Client: The target is a putative 4-carboxymuconolactone decarboxylase from Bacillales: MQIHDDTYNKGMEILKKIDSEHYQSIVDSFKDTVAPDLGQLAVEFNYGQIFSRPGLDLKSRLLATVAGLTAMGNTQQLRFYINGALNLGWTEEEIVECMMQMLIYAGFPVALNSILTVAAEVFAERKTKSNKGGSE

The starting antibody Fv, numbered sequentially along each chain, is: VH: EVQLVQSGAEVKKPGESLKISCKGSGYKFTKYKIGWVRQMPGKGLEWMGIIWHYDSITRYSPSFQGQVTISADKSITTAYLQWSSLKASDTAMYYCARQLLDGGGALAYWGQGTLVTVSS VL: DIVMTQTPLSSPVTLGQPASISCRSSQSLVGFLFGNVLSWLQQRPGQPPRLLIYKASDRFSGVPDRFSGSGAGTDFTLKISRVEAEDVGVYYCMQLVEKPYTFGGGTKVEIK

Predicted structure:
Amino acid sequence: MQIHDDTYNKGMEILKKIDSEHYQSIVDSFKDTVAPDLGQLAVEFNYGQIFSRPGLDLKSRLLATVAGLTAMGNTQQLRFYINGALNLGWTEEEIVECMMQMLIYAGFPVALNSILTVAAEVFAERKTKSNKGGSE
Amino acid sequence: EVQLVQSGAEVKKPGESLKISCKGSGYKFTKYKIGWVRQMPGKGLEWMGIIWHYDSITRYSPSFQGQVTISADKSITTAYLQWSSLKASDTAMYYCARQLLDGGGALAYWGQGTLVTVSS
Amino acid sequence: DIVMTQTPLSSPVTLGQPASISCRSSQSLVGFLFGNVLSWLQQRPGQPPRLLIYKASDRFSGVPDRFSGSGAGTDFTLKISRVEAEDVGVYYCMQLVEKPYTFGGGTKVEIK
Repeated sequence: MQIHDDTYNKGMEILKKIDSEHYQSIVDSFKDTVAPDLGQLAVEFNYGQIFSRPGLDLKSRLLATVAGLTAMGNTQQLRFYINGALNLGWTEEEIVECMMQMLIYAGFPVALNSILTVAAEVFAERKTKSNKGGSE
Repeated sequence: EVQLVQSGAEVKKPGESLKISCKGSGYKFTKYKIGWVRQMPGKGLEWMGIIWHYDSITRYSPSFQGQVTISADKSITTAYLQWSSLKASDTAMYYCARQLLDGGGALAYWGQGTLVTVSS
Repeated sequence: DIVMTQTPLSSPVTLGQPASISCRSSQSLVGFLFGNVLSWLQQRPGQPPRLLIYKASDRFSGVPDRFSGSGAGTDFTLKISRVEAEDVGVYYCMQLVEKPYTFGGGTKVEIK
């Protein structure tokens, strides 16, 4: 029987702010892995303990996360955080500038690939979704 | 080898209860999820719900929430789909399926199906 | 709910010729942990569904290499390079990125 404590509940609240539409499916998807407990650990630690810290607001933490993942070349989760940054009010231009900054530290191939594949794909998908949601 | 063997065909009347089974073998039952899929006569496939047996969490399609109960008995490696009160509209083929681990949840192994006929 | 639209509804194909089935989703199928979380299933007449392709392009064990999946985001394709008599049946795409999981309406492949 799973018991959800205050840290887990706080983590779920943060994750919902980042992506209100998909957050539950994301947490559930960890159960389809060889390490199903990772979902609970990620909710508690990443979102409940780190993302929730008061010293930096959530919007800024999202941009910092995009930078870190770009520099590491970790593209699988980067899509989620670029979407999260947009949801929290960063513009496409600001996100690109953040990722461009990482060229200095990660080198061109790693950071450039993230910009030209992941960011471009997210921006295109959101444009399509915005068009379906109404006139601009 | 992974096998899912479902209970046999059922002929029922509206209002009756029914519990159909899906017995898994050839793998560690508690490690994997089992999903249930409905196929109405001449129609496509509909996802009904899923149980992650390792933690007993269930998720239902909204169309089936409150209509059926998904459960499992790990001591006999069996998942169940249950109605408390059948309707004629429940006439369909019902499949159980087991996930492919690290395959994004893909339903890789399928039972042979259980035909449920509900007629007055 | 993510709507899955399959085309064509019916694909009569001459034996030995290719077949191509399209699946379009109302939302991106790129998952948090996995890439494109889309499966292709085959249902031969009178049989249960059978997994062919998972994660858009990965062929399941025992599936012949004439079956291939491609696509990303919202647009996906299943191809059969040379249709054989045993390939007759209905093909479904299924998204597994967000609950409720949903299927396409199916594409019937038959020999003409």

Consultant: All structures and binding effects here are inferred by computation, not observed.

Client: What does heavy-chain G105Y with light-chain L33T do?

Consultant: Heavy-chain Gly105 grazes target Asp32, and light-chain Leu33 rests against target Ser29 and Phe30. The variant scores far below the start and has no reliable pose. Threonine may cover Phe30 poorly, or tyrosine may crowd the space beside Asp32.

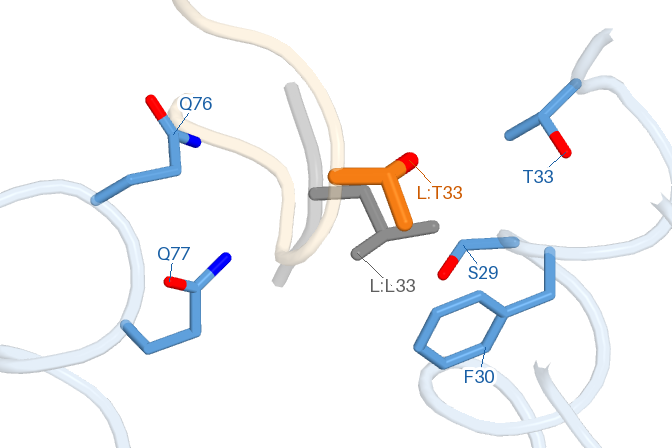
Light-chain L33T, old side chain gray and new orange, with target Ser29 and Phe30 in blue. The close-ups each come from a single predicted structure, whose polar contacts are dashed; the text follows the consensus of the predictions, so the two can differ.

Client: And heavy-chain W52K/L101N?

Consultant: Trp52 lies against target Asp28 and Lys31 and hydrogen-bonds to Asp32, while Leu101 brushes target Asp32 through Val34. This pair is expected to hurt badly. The new contacts are uncertain, but lysine probably cannot replace the broad face of tryptophan.

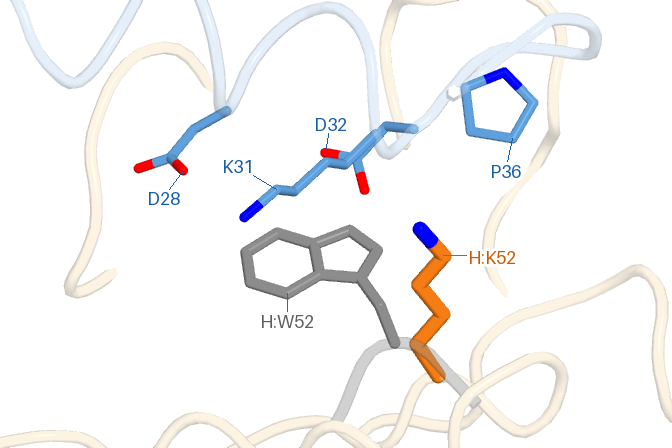
Heavy-chain W52K beside target Asp28, Lys31 and Asp32.

Client: How about light-chain F32L/F34I?

Consultant: Phe32 nestles among target Ile26, Phe30, Gln77 and Phe80, and Phe34 meets target Thr33. Both backbones hydrogen-bond to target Gln76. The variant scores far below the start and cannot be placed confidently. Smaller aliphatic side chains may leave this largely hydrophobic patch underfilled.

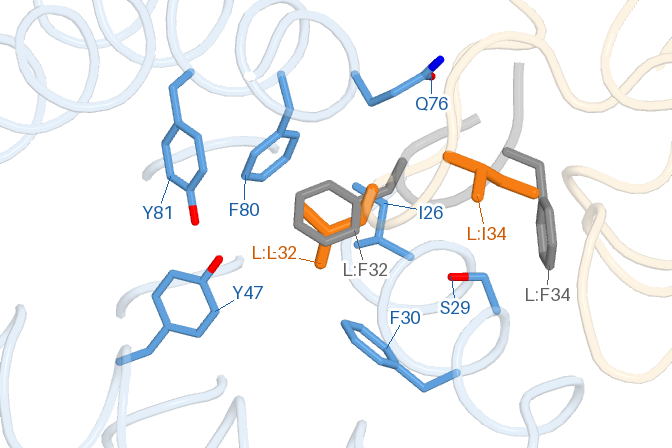
Light-chain F32L/F34I with target Ile26, Phe30, Gln76 and Phe80.

Client: What comes of heavy-chain Q99R/D102T?

Consultant: Gln99 skims target Lys31 and Asp32. Asp102 bonds backbone to backbone with target Asp32 and also hydrogen-bonds to the Val34 backbone. These changes are expected to hurt greatly, and no dependable pose shows why.

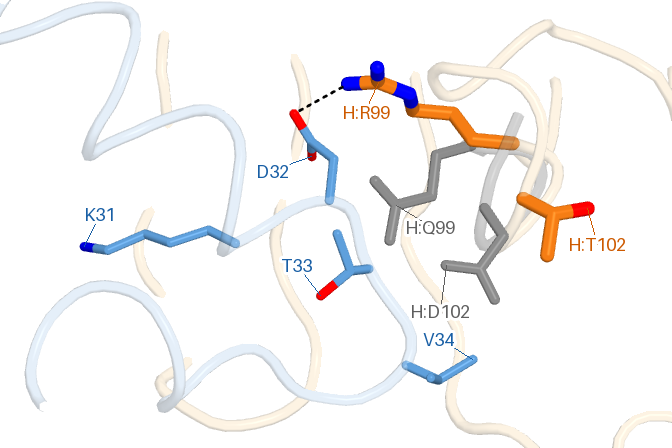
Heavy-chain Q99R/D102T near target Lys31, Asp32 and Val34.

Client: Suppose the pair is heavy-chain R59E/D102T?

Consultant: Arg59 forms a salt bridge with target Asp28, though it sits near positive Lys31, and Asp102 holds the target backbone. The result scores far below the start, with its geometry unresolved. Glutamate might repel Asp28, but D102T could also be responsible.

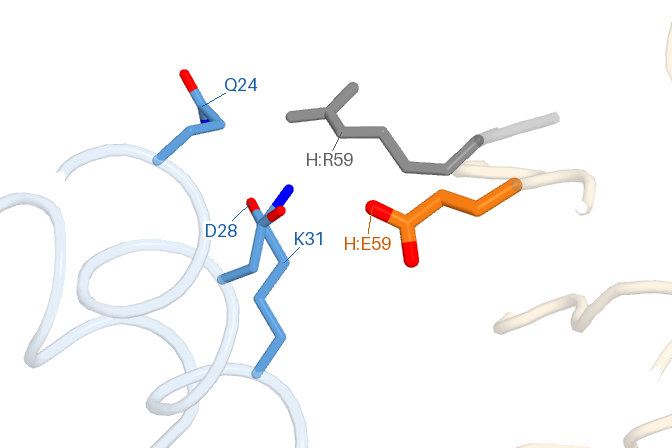
Heavy-chain R59E with target Gln24, Asp28 and Lys31.

Client: What about light-chain L33F/F34Y?

Consultant: Leu33 covers target Ser29 and Phe30, and Phe34 contacts target Thr33 and Gln76. Enlarging both is expected to hurt severely. No trustworthy pose emerges, so a lack of room around this loop is only a guess.

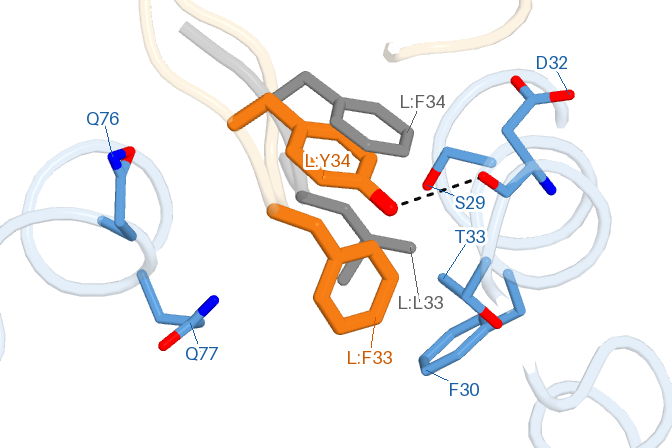
Light-chain L33F/F34Y beside target Ser29, Phe30, Thr33 and Gln76.

Client: And heavy-chain I57T/D102F?

Consultant: Ile57 just reaches target Lys31, while Asp102 bonds to the backbone of target Asp32 and Val34. This variant scores below the start, which remains the best design so far. Its placement is uncertain, though phenylalanine may be ill suited to those polar backbone groups.

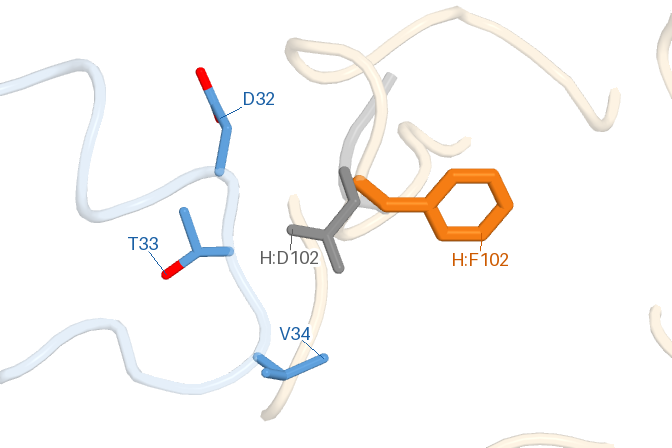
Heavy-chain D102F with target Asp32, Thr33 and Val34.

Client: How does heavy-chain I57D/Q99N fare?

Consultant: Both original residues lightly touch target Lys31, and Gln99 also grazes target Asp32. The variant scores above the start and becomes the best design so far. Asp57 forms a salt bridge with Lys31, and Asn99 hydrogen-bonds to Asp32. Together these plausibly outweigh placing an acid near target Asp28 and losing the backbone bond from light-chain Lys99 to target Ser25.

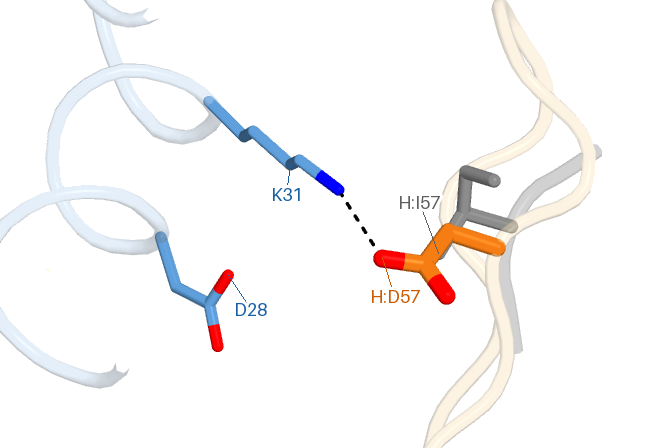
Heavy-chain I57D near target Asp28 and Lys31.

Client: On that design, what does heavy-chain Y54Q with light-chain L33W do?

Consultant: Tyr54 leans on target Lys31 and Pro36, and Leu33 on target Ser29 and Phe30. The pair is expected to hurt considerably. Trp33 keeps that packing and hydrogen-bonds to Ser29, but Gln54 merely brushes target Asp37, and light-chain Phe32 loses contact with Phe30. The bulkier tryptophan may displace its neighbor, while glutamine gives up a useful ring.

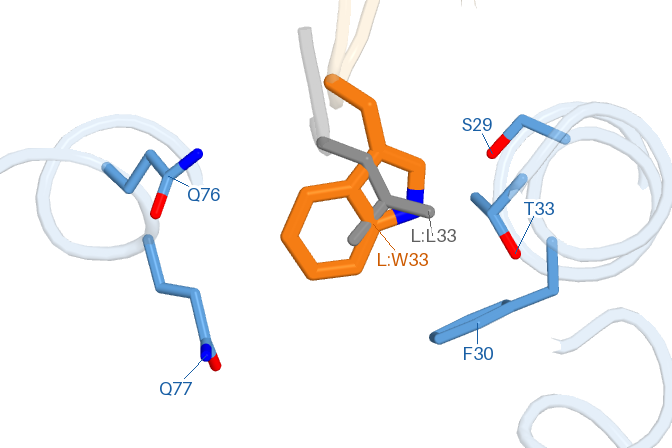
Light-chain L33W with target Ser29 and Phe30.

Client: What about heavy-chain K33N with light-chain Y101H?

Consultant: Lys33 makes a salt bridge with target Asp32, whereas Tyr101 has no lasting target contact. This scores above the best design so far, and both changes carry forward. Asn33 hydrogen-bonds to Asp32, and His101 still lacks a steady partner on the target. Heavy-chain Trp52 gains a bond to Asp32 as heavy-chain Asn99 loses one, and light-chain Glu98 switches its bond from target Ser25 to His22. A compact, neutral donor may fit better beside Asp32, though His101 could contribute indirectly.

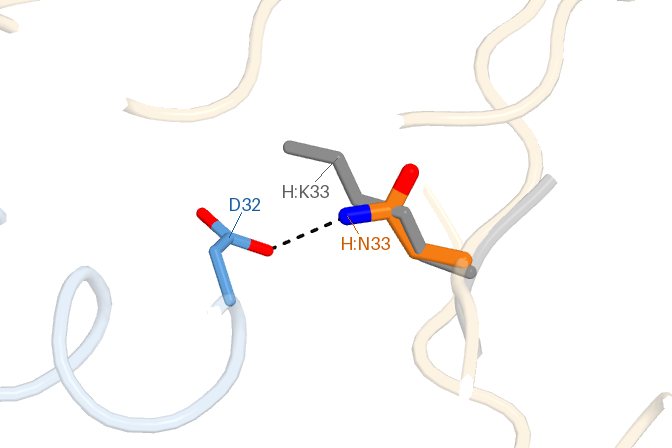
Heavy-chain K33N beside target Asp32.

Client: And heavy-chain N99Q/D102E?

Consultant: Asn99 now only skims target Asp32. Asp102 retains its bonds to the target backbone and rests against target Thr33 and Val34. The changes are expected to help, so both are kept, returning position 99 to glutamine. Gln99 and Glu102 scarcely reach Asp32, which does not explain the gain. Elsewhere, heavy-chain Tyr54 settles against target Lys31 and hydrogen-bonds to Gln40, while heavy-chain Asn33 trades Asp32 for the Lys31 backbone. The benefit may come from neighboring loops reseating.

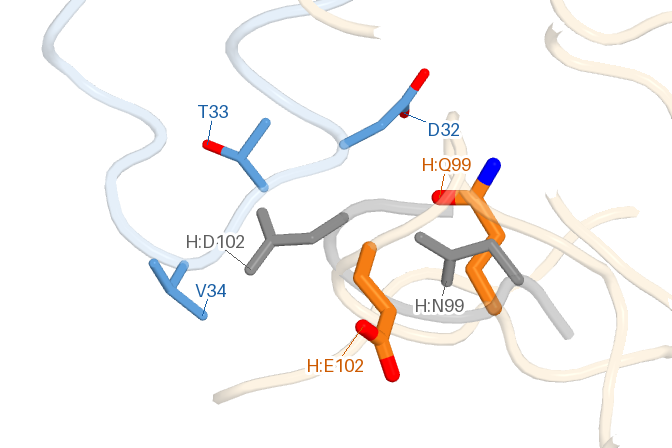
Heavy-chain N99Q/D102E with target Asp32, Thr33 and Val34.

Client: What follows from heavy-chain W52R with light-chain V30Y?

Consultant: Trp52 spans target Asp28 and Lys31 and bonds to Asp32, while Val30 touches target Arg79. The variant scores far below the best design so far. Arg52 forms salt bridges with both aspartates, and Tyr30 adds a bond to target Gln76. However, Arg52 puts positive charge beside Lys31, and heavy-chain Asn33 and Tyr54 lose their hydrogen bonds. Charge pairing apparently cannot make up for the tryptophan's fit.

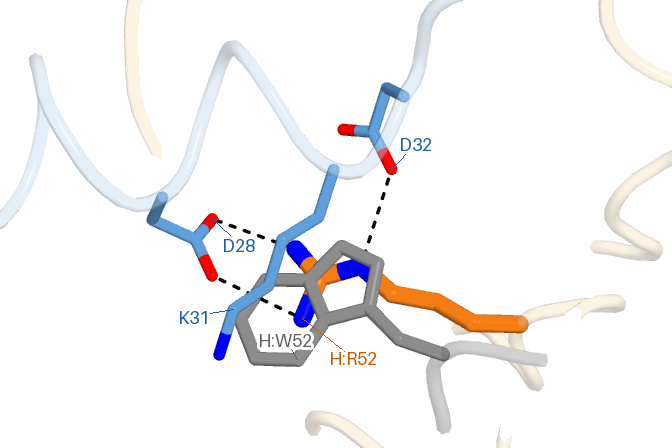
Heavy-chain W52R among target Asp28, Lys31 and Asp32.

Client: How about heavy-chain Q99W with light-chain G35Y?

Consultant: Gln99 makes glancing contact with target Asp32, as Gly35 does with target Gln76. This pair is expected to hurt. Trp99 presses against Asp32, and Tyr35 hydrogen-bonds to target Thr75 and Gln76. Those added contacts do not explain the decline, though large rings might strain the loops.

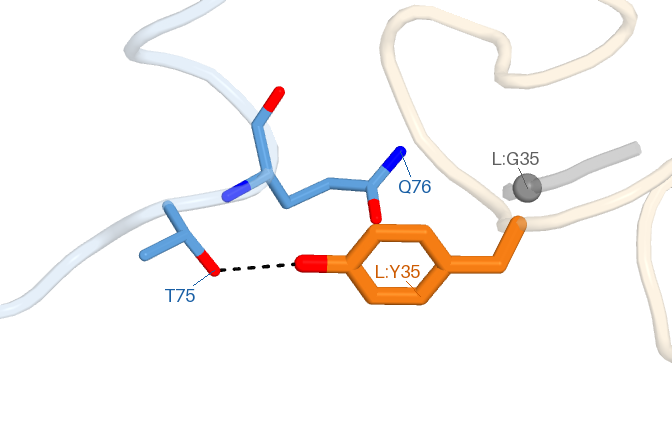
Light-chain G35Y near target Thr75 and Gln76.

Client: And heavy-chain W52Y with light-chain S28K?

Consultant: Trp52 engages target Asp28, Lys31 and Asp32, and Ser28 hardly meets target Glu125. The result scores below the best design so far. Lys28 gains a salt bridge with target Glu121, but Tyr52 retains only Lys31, and light-chain Lys99 loses its backbone bond to target Ser25. Tryptophan's larger ring and its NH donor may both matter.

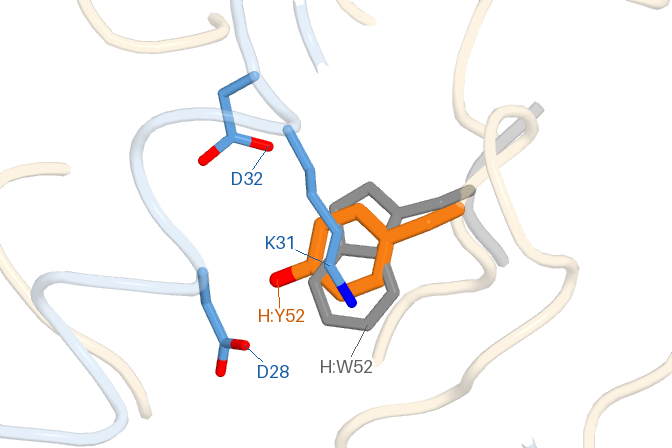
Heavy-chain W52Y with target Asp28, Lys31 and Asp32.

Client: What does heavy-chain R59N/G105R do?

Consultant: Arg59 lies along target Gln24 and pairs with Asp28, while Gly105 grazes target Asp32. These changes are expected to hurt substantially. Arg105 meets target Ser29 and forms a salt bridge with Asp32, but Asn59 holds no steady contact, and bonds to target Gln40 and Ser25 disappear. The new bridge probably cannot offset releasing Asp28, and bulk at 105 may carry its own cost.

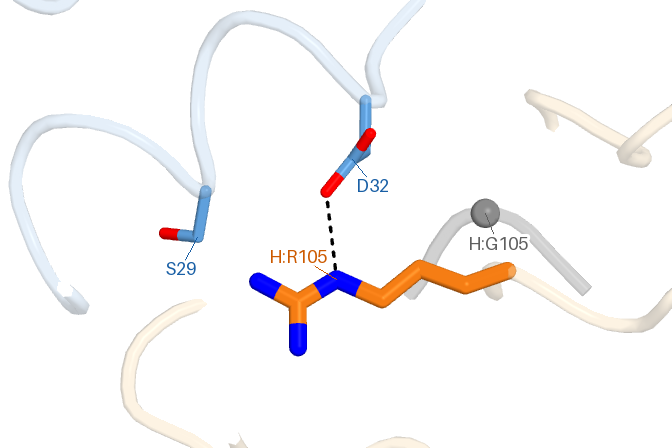
Heavy-chain G105R beside target Ser29 and Asp32.

Client: Which design ranks highest overall?

Consultant: The one carrying heavy-chain K33N/I57D/D102E and light-chain Y101H. It scores far above the start, with moderate confidence in its predicted interface. Its sequence is: VH: EVQLVQSGAEVKKPGESLKISCKGSGYKFTKYNIGWVRQMPGKGLEWMGIIWHYDSDTRYSPSFQGQVTISADKSITTAYLQWSSLKASDTAMYYCARQLLEGGGALAYWGQGTLVTVSS VL: DIVMTQTPLSSPVTLGQPASISCRSSQSLVGFLFGNVLSWLQQRPGQPPRLLIYKASDRFSGVPDRFSGSGAGTDFTLKISRVEAEDVGVYYCMQLVEKPHTFGGGTKVEIK

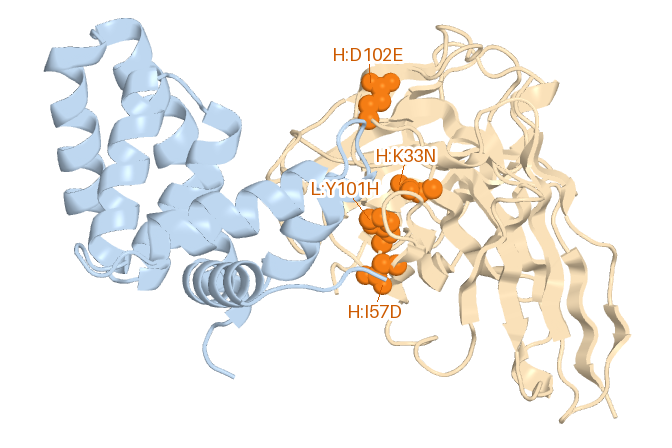
The whole final complex, target pale blue and binder pale orange, with side chains that differ from the start as orange spheres.

Client: So what does this target want from a binder?

Consultant: The predictions favor matching the target's charged Asp28, Lys31 and Asp32 with the heavy chain. That means tryptophan at 52, arginine at 59 facing Asp28, acids at 55 and 57 facing Lys31, and a small amide at 33. Heavy-chain Tyr54 covers target Pro36, Leu101 meets target Thr33 and Val34, and glutamate is the favored option at 102.

On the light chain, they favor phenylalanine at 32 and 34 and leucine at 33, covering target Ile26, Phe30, Thr33 and Phe80, with the loop's backbone bonding to target Gln76 and Gln77.

They disfavor resizing those hydrophobic residues, replacing heavy-chain Trp52 or Arg59, and adding bulk at heavy-chain 99 or 105 or light-chain 35, even when new contacts appear. Because every variant pairs its changes, each single-position preference remains an inference.